# Reading a minibinder interface on a NimA-like flavoprotein

The surface this binder covers is built from helices and neighbouring loops, with aromatic side chains lying among charged and polar ones. It belongs to a nitroimidazole reductase NimA-like FMN-containing flavoprotein of the pyridoxamine 5'-phosphate oxidase superfamily.

Target sequence: MPDRMTRAEREAFLTDVRVGVLAVTSDDPERAPVSAPVWYDYSPETGVTVIMNAKSRKGVAIEAARRFVLVVQSEATPYRYVTVEGPVTEIRSPDTAKDLLPMAIRYLGEDFGSTYTKEWEEAGGSETDLVYVMKPQQWNTADFTNDFA

Starting minibinder, 81 residues: SRMLNKEEMEEIYKEVIERFDKVVAKVDEDTDDDMLFRFLEHTVEDIIKEFKDYRAGKLNKKEIRSLQEKMMLALILSPMV

The two are predicted to dock like this:
């Protein structure tokens, strides 16, 4: 039986730089949930933030469902994961400097993150993308560290 | 990071094009919803245009560094598509 994470442990886990997997109910009843890897940011005060093209399958599905789940996991043993879900409480236009740039720097570092941000803006990202903020309501966590000891 | 010489720039460019060609070959009608692919496509299109100018000796040092960084970004993003 894996251990459950404390609040401090799951917040630290989400704060570490990891690619998350987003899942959301499909807006097409004949389709399984929409799921894809995403960049995210997390803080206890604001929740989970993602940025994506509003016309993507993910974006359309989130707009319709107004909630999603994020799964974040370790990539090697000992295995750990955090699953968090809740309502989307904010959908807004991105601010390049306040939203996109910090996200890109988080995952790519300052130099590549700045280049990514410039290319994103040149491609029209500030006009095509939205910021989605989810407020965590339910958590499911596992820490298998003692199962590998 | 240091500026690459012409031989290194050509090698990276070749790798960018080869990886992108593999990505394109895997994209199908069900994959056209992939916005990371659209972003990568835009970036590679810029690289192709700018590399022509690079070969022609038309770029200044700032433009060459920008091109180098775009090529490295394209390599980072290709496996993610």
């Amino acid at each position: 039986m894996p251990d459950r994470m404390t609040r401090a442990e799951r917040e630290a886990f989400l704060t570490d730089v990891r690619v998350g997997v987003l899942a959301v109910t499909s807006d097409d009843p004949e389709r399984a949930p929409v799921s894809a890897p995403v960049w995210y940011d997390y803080s206890p005060e604001t929740g989970v933030t993602v940025i994506m093209n509003a016309k993507s399958r993910k974006g359309v599905a989130i707009e319709a469902a107004r909630r999603f789940v994020l799964v974040v996991q370790s990539e090697a043993t000992p295995y750990r994961y955090v699953t968090v879900e809740g309502p989307v409480t904010e959908i807004r236009s991105p601010d390049t400097a306040k939203d996109l740039l910090p996200m890109a720097i988080r995952y790519l570092g300052e130099d590549f993150g700045s280049t990514y941000t410039k290319e994103w803006e040149e491609a029209g990202g500030s006009e095509t993308d939205l910021v989605y903020v989810m407020k965590p309501q339910q958590w499911n966590t596992a820490d298998f560290t003692n199962d590998f000891a | 990071s240091r500026m690459l010489n012409k031989e290194e720039m050509e090698e990276i460019y070749k790798e960018v094009i080869e990886r992108f060609d593999k990505v394109v070959a895997k994209v199908d009608e069900d994959t056209d919803d992939d916005m990371l692919f659209r972003f990568l496509e835009h970036t590679v299109e810029d690289i192709i245009k700018e590399f022509k100018d690079y070969r022609a000796g038309k770029l200044n040092k700032k433009e060459i560094r920008s091109l180098q960084e775009k090529m490295m970004l394209a390599l980072i993003l290709s496996p993610m598509v």

All structures and binding outcomes here are computed predictions, not measurements.

Initially, the binder's helices 3 and 4 rest against the target's Phe112, Tyr116 and their neighbours, while helix 2 reaches its Ser56 and Arg57. Every edit is in the binder, and each variant is compared with the parent sequence, meaning the best design so far.

## 1. E69D, K70A and M72I

Do these edits strengthen, weaken or preserve binding?

Result: They weaken it, by this estimate.

In the parent sequence, Glu69 hydrogen-bonds to target Thr115, Lys70 forms a salt bridge with target Glu119, and Met72 lies against target Phe112. The variant has no reliable placement. Its shorter side chains may fail to reach those partners.

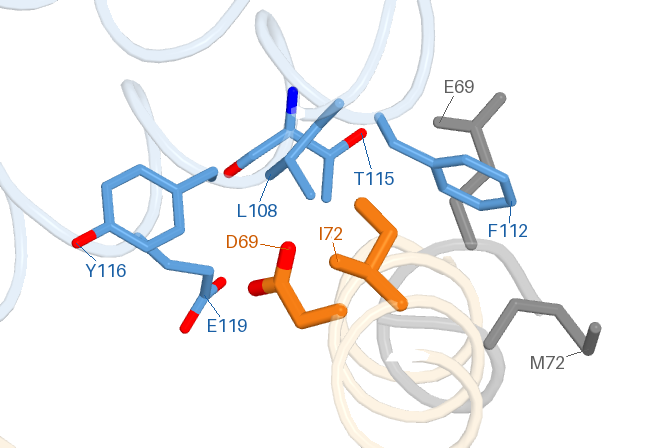
E69D and M72I overlaid on the parent's pose, with old side chains gray, new ones orange, and target residues including Phe112 and Thr115 blue. Dashes in these pictures mark polar contacts in a single prediction; a bond that most other predictions lack is treated as absent in the text.

## 2. M35F, F39V and K70Y

What are these edits likely to do to binding?

Result: Greatly enhance it, the prediction says. This becomes the parent sequence.

Val39 keeps phenylalanine's contacts with target Tyr116 and Trp120, though not Glu119. Tyr70 replaces the salt bridge to target Glu119 with a hydrogen bond and also leans on Thr115. Position 35 leaves target Asn53 and only grazes Tyr116, which binder Leu36 now meets. A smaller residue at 39 may let the helix settle better, but the edits are not tested separately here.

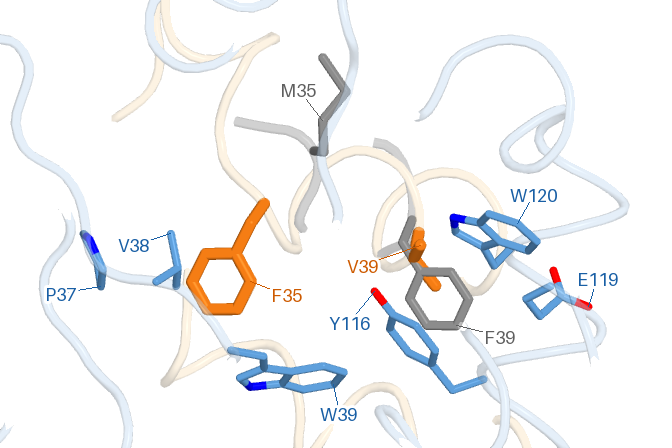
M35F and F39V near target Trp39, Tyr116 and Trp120, with the old binder overlaid on the new pose.

## 3. V39N

Is the V39N variant a stronger binder than the parent sequence, or a weaker one?

Result: A much weaker one, as modelled.

Asn39 retains valine's neighbours, target Tyr116 and Trp120, adding contact with Glu119 and a hydrogen bond to the Trp120 backbone. Burying a polar amide beside aromatic rings probably costs more than that bond repays.

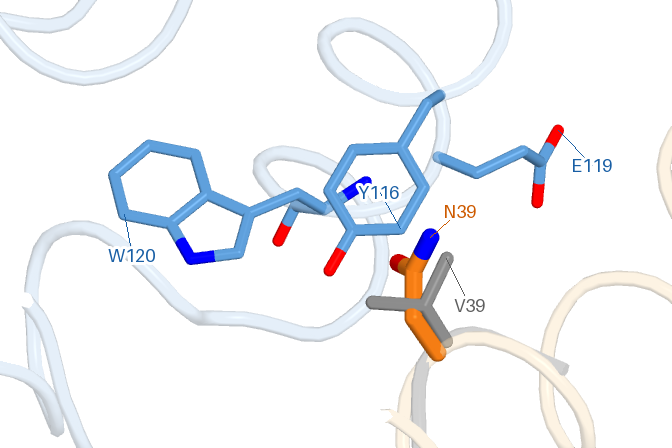
V39N beside target Tyr116, Glu119 and Trp120.

## 4. T43M

Does T43M strengthen, weaken or preserve binding?

Result: It weakens predicted binding sharply.

Thr43, on helix 3, only brushes target Glu119, whereas methionine presses against it. Binder Asp30 and Leu73 also gain contacts, with target Arg57 and Leu108 respectively. These added contacts do not explain the loss.

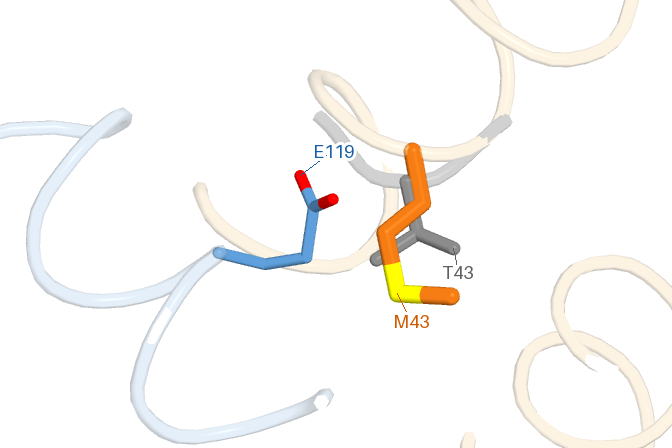
T43M beside target Glu119.

## 5. M80A

What is M80A likely to do to binding?

Result: Likely nothing; the prediction is about the same, and the parent sequence stays.

Met80, at the end of helix 4, skims target Leu108, and alanine makes no lasting contact. The methionine seems to contribute little here.

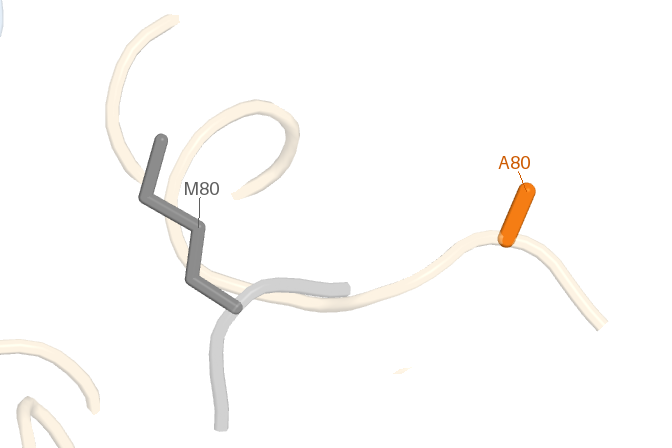
M80A, with the old binder overlaid on the new pose and no target residue close enough to draw.

## 6. V39Y, D46N, E69A and M80D

Is this variant a stronger binder or a weaker one?

Result: A far weaker one, by prediction.

No dependable pose emerges. Tyrosine may crowd valine's place against target Tyr116 and Trp120, and Ala69 cannot keep glutamate's hydrogen bond to target Thr115. Asp80 puts charge where methionine grazed target Leu108. Any relief from neutralizing Asp46, near target Glu119 and Glu122, is hidden.

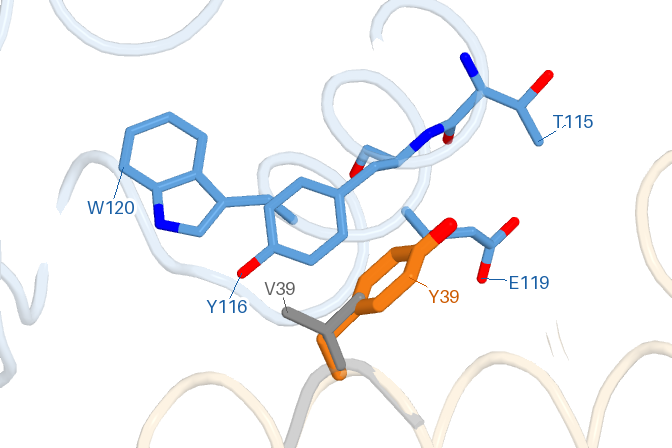
V39Y overlaid on the parent's pose, near target Tyr116, Glu119 and Trp120.

## 7. D33L, D46K, E69I and Y70K

Do these edits strengthen, weaken or preserve binding?

Result: They weaken it greatly, by this estimate.

The variant cannot be placed with confidence. It gives up Glu69's hydrogen bond to target Thr115 and Tyr70's ring against target Thr115 and Glu119, both plausible costs. Asp33 has no steady contact to lose, and the charge reversal at 46, near the target's glutamates, cannot be judged separately.

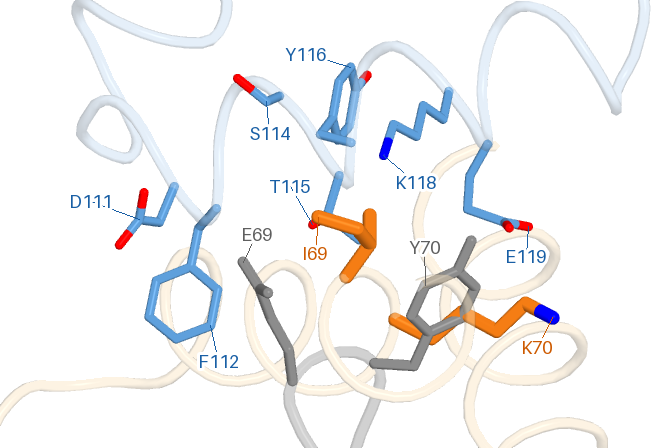
E69I and Y70K overlaid on the parent's pose, near target Phe112, Thr115 and Glu119.

## 8. L36A, R38K and I76L

What are these edits likely to do to binding?

Result: They are predicted to diminish it severely.

In the parent sequence, Leu36 sits against target Trp39 and Tyr116, Ile76 meets target Phe112, and Arg38 makes only glancing contacts. The variant finds no convincing pose. Trimming one nonpolar side chain and reshaping another may loosen the fit against those rings.

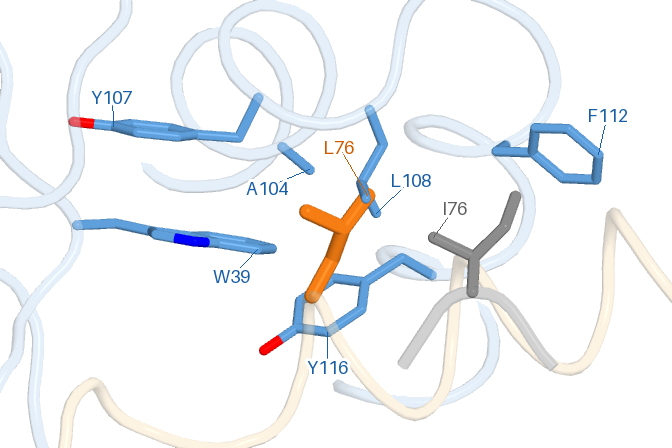
I76L overlaid on the parent's pose, near target Leu108, Phe112 and Tyr116.

## 9. F35Y, L36K and T43D

Which better describes this variant, stronger or weaker?

Result: Much weaker, as computed.

Its placement is uncertain. Lys36 brings a charge to leucine's spot against target Trp39 and Tyr116, Asp43 puts an acid near target Glu119, and Tyr35 adds a hydroxyl to a ring that grazed target Tyr116. Either new charge could be unfavorable.

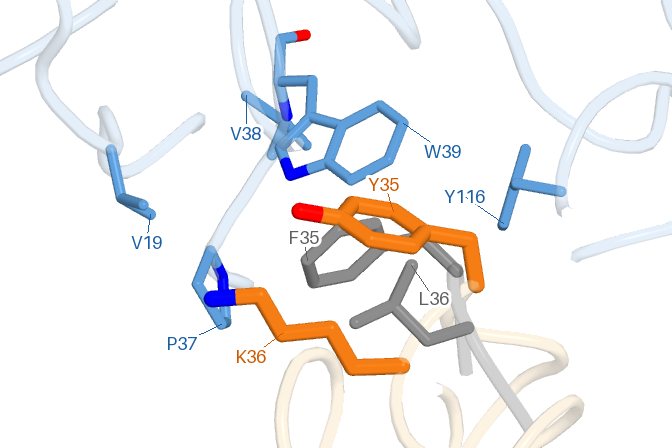
F35Y and L36K near target Pro37, Trp39 and Tyr116.

## 10. V39M

Does V39M strengthen, weaken or preserve binding?

Result: It weakens it greatly, by this estimate.

Valine fits against target Tyr116 and Trp120, while methionine yields no trustworthy pose. Taken with V39N, this suggests that the site needs a side chain that is both compact and nonpolar.

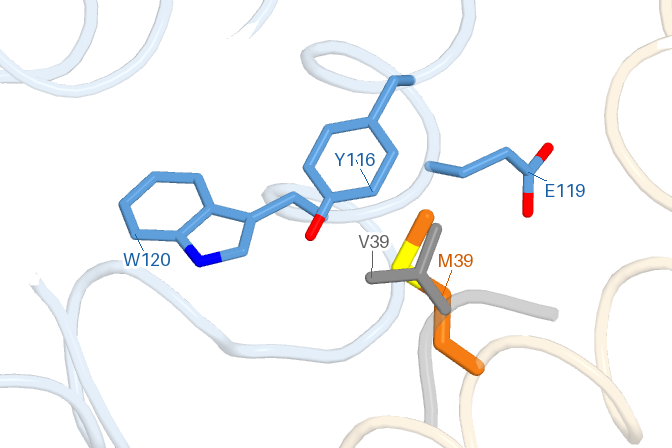
V39M beside target Tyr116, Glu119 and Trp120.

## 11. F35M

What is F35M likely to do to binding?

Result: Enhance it, according to the prediction. The edit is carried forward.

Phe35 only skims target Tyr116, but methionine nestles against target Ile51, Trp120 and Asp129. Its flexible chain probably reaches where a rigid ring cannot. Since this restores the starting residue, the gain in variant 2 likely comes from F39V, K70Y or both.

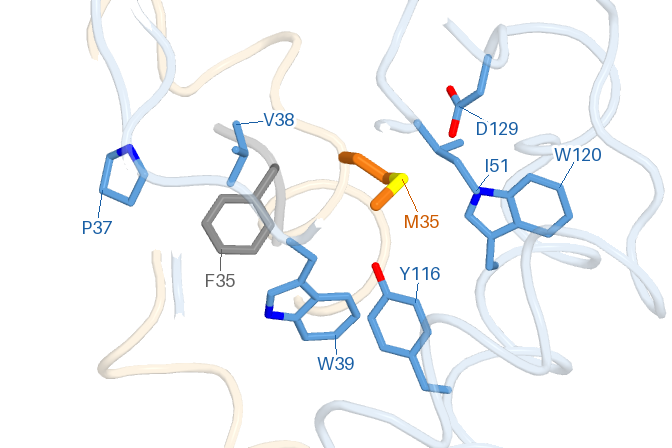
F35M among target Ile51, Tyr116, Trp120 and Asp129.

## 12. D30E, M35Y, Y70W and M80L

Is this variant a stronger binder than the parent sequence, or a weaker one?

Result: A far weaker one, as modelled.

Tyr35 abandons methionine's site for target Trp39, Met52 and Tyr116. Trp70 keeps a hydrogen bond to target Glu119 but loses tyrosine's packing there and on Thr115. Position 30 loses its salt bridge to target Arg57, and Leu80 makes no stable contact. Several of these losses may add together.

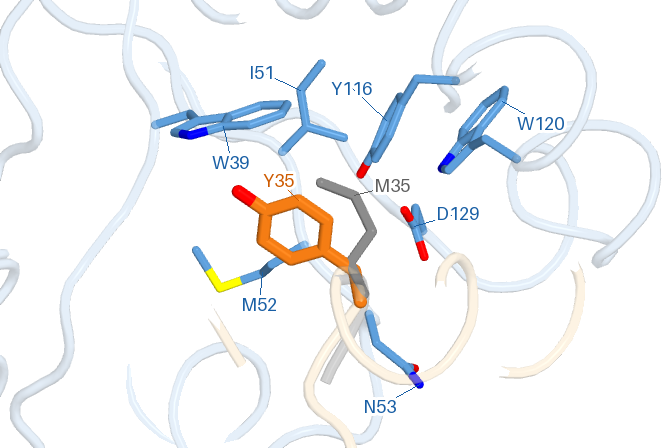
M35Y near target Trp39, Ile51, Met52, Tyr116 and Trp120.

## 13. L36I

Does L36I strengthen, weaken or preserve binding?

Result: It weakens predicted binding drastically.

Leu36 touches target Trp39 and Tyr116, and with isoleucine no reliable pose remains. Isoleucine is the same size but branches closer to the backbone, which may spoil the fit in this parent sequence.

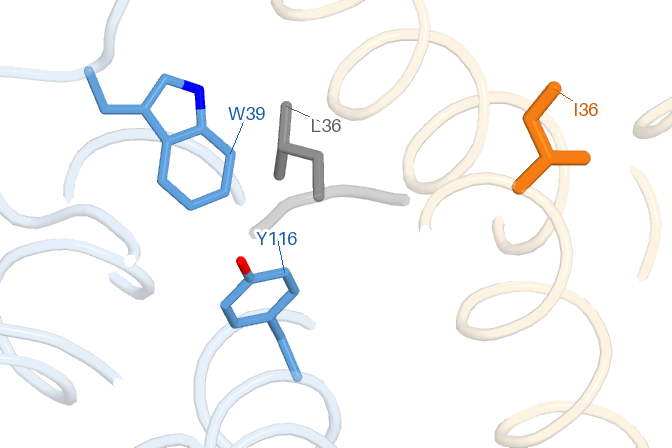
L36I overlaid on the parent's pose, beside target Trp39 and Tyr116.

## 14. D33V, D34V, L73M and M80V

What are these edits likely to do to binding?

Result: They are expected to diminish it greatly.

None of the new valines holds a target contact. Gone are Asp33's backbone hydrogen bond to target Asn53, its contact with Ser56, and Asp34's salt bridge to target Lys58. Met73 keeps target Thr115 and Tyr116 but loses Phe112, while binder Glu69 now sits near the like charge of target Asp111. Both polar and nonpolar losses may matter.

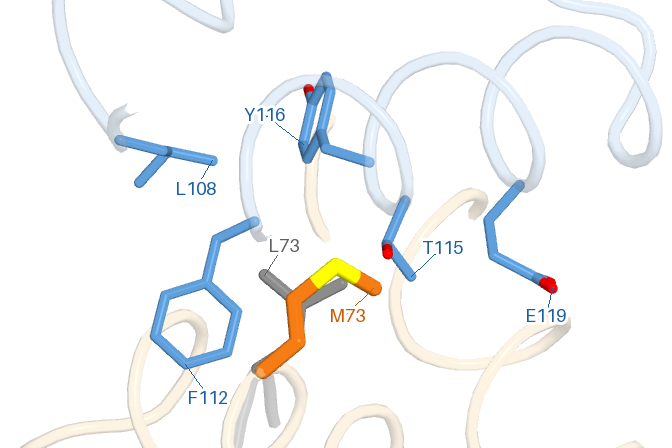
L73M near target Phe112, Thr115 and Tyr116.

## 15. H42A, Y70L, L73E and I76K

Is this variant a stronger binder or a weaker one?

Result: A much weaker one, by prediction.

There is no well-defined pose. Charges replace Leu73 and Ile76, which both cover target Phe112, and burying charge against a ring is probably costly. The edits also remove the hydrogen bonds from His42 and Tyr70 to target Glu119.

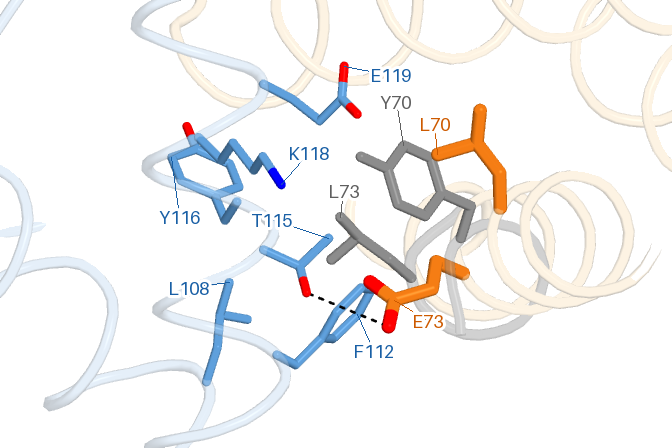
L73E and Y70L near target Phe112, Thr115, Tyr116 and Glu119.

## 16. E29D, D30T, D33E and L77M

Do these edits strengthen, weaken or preserve binding?

Result: They weaken it sharply, by this estimate.

In the parent sequence, Glu29 and Asp30 form salt bridges with target Arg31 and Arg57 respectively, Asp33 meets target Asn53 and Ser56, and Leu77 rests on target Tyr116. The variant has no dependable placement. Disturbed salt bridges are one possible cause, and altered packing at 77 is another.

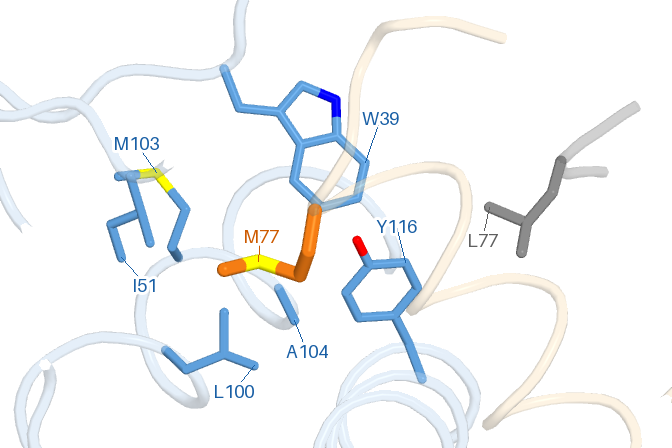
L77M overlaid on the parent's pose, near target Trp39, Leu100 and Tyr116.

## 17. D30E, D33K, L36I and D46K

What are these edits likely to do to binding?

Result: Enhance it, the prediction says. All four are carried forward.

Lys46 turns aspartate's like-charge pairing with target Glu119 and Glu122 into salt bridges, a plausible gain despite nearby target Lys118. Glu30 trades a salt bridge with target Arg57 for a hydrogen bond to its backbone. Lys33 keeps the backbone bond to target Asn53 and adds contact with Lys55. Binder His42 gains a hydrogen bond to target Glu122, while Tyr70 loses its bond to target Glu119.

Ile36 keeps target Trp39 but loses Tyr116. The same edit is very harmful alone, so its effect evidently depends on the accompanying edits, in a way the contacts do not explain.

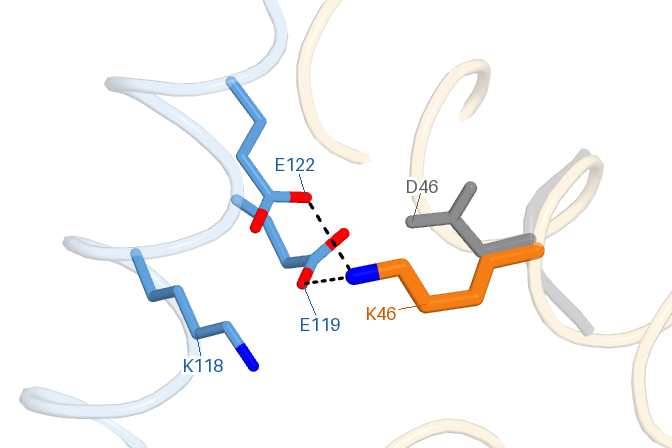
D46K beside target Lys118, Glu119 and Glu122.

## The resulting design

Variant 17 is the best overall, with far better predicted binding than the start. It carries D30E, D33K, L36I, F39V, D46K and K70Y.

Final sequence: SRMLNKEEMEEIYKEVIERFDKVVAKVDEETDKDMIFRVLEHTVEKIIKEFKDYRAGKLNKKEIRSLQEYMMLALILSPMV

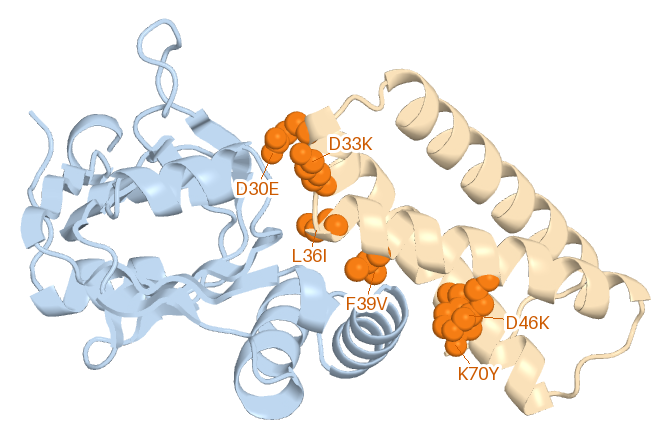
The whole final complex, with the target pale blue, the binder pale orange and side chains that differ from the start as orange spheres.

## What this target wants from a binder

The predictions favor closely fitted nonpolar side chains over the target's aromatic residues. The clearest evidence is on helix 3: compact valine at 39 against target Tyr116 and Trp120, and flexible methionine at 35 reaching target Ile51. A branched nonpolar residue at 36 covers target Trp39. On helix 4, Met72, Leu73, Ile76 and Leu77 cover target Phe112 and Tyr116, though these positions are only edited in groups.

Around that core, the favored design has complementary polar groups, also judged only in combination. His42 and Lys46 face target Glu119 and Glu122, Glu69 hydrogen-bonds to target Thr115, and Tyr70 lies on that threonine while bonding to target Lys118. Glu30 and Lys33 hold the target's stretch from Asn53 to Arg57.

The predictions disfavor polar or long residues at 39, a ring at 35, methionine at 43, and L36I on its own. Variants that put charge at 36, 73 or 76 also fare poorly. Extra contacts alone are no promise of better predicted binding, as V39N and T43M both show.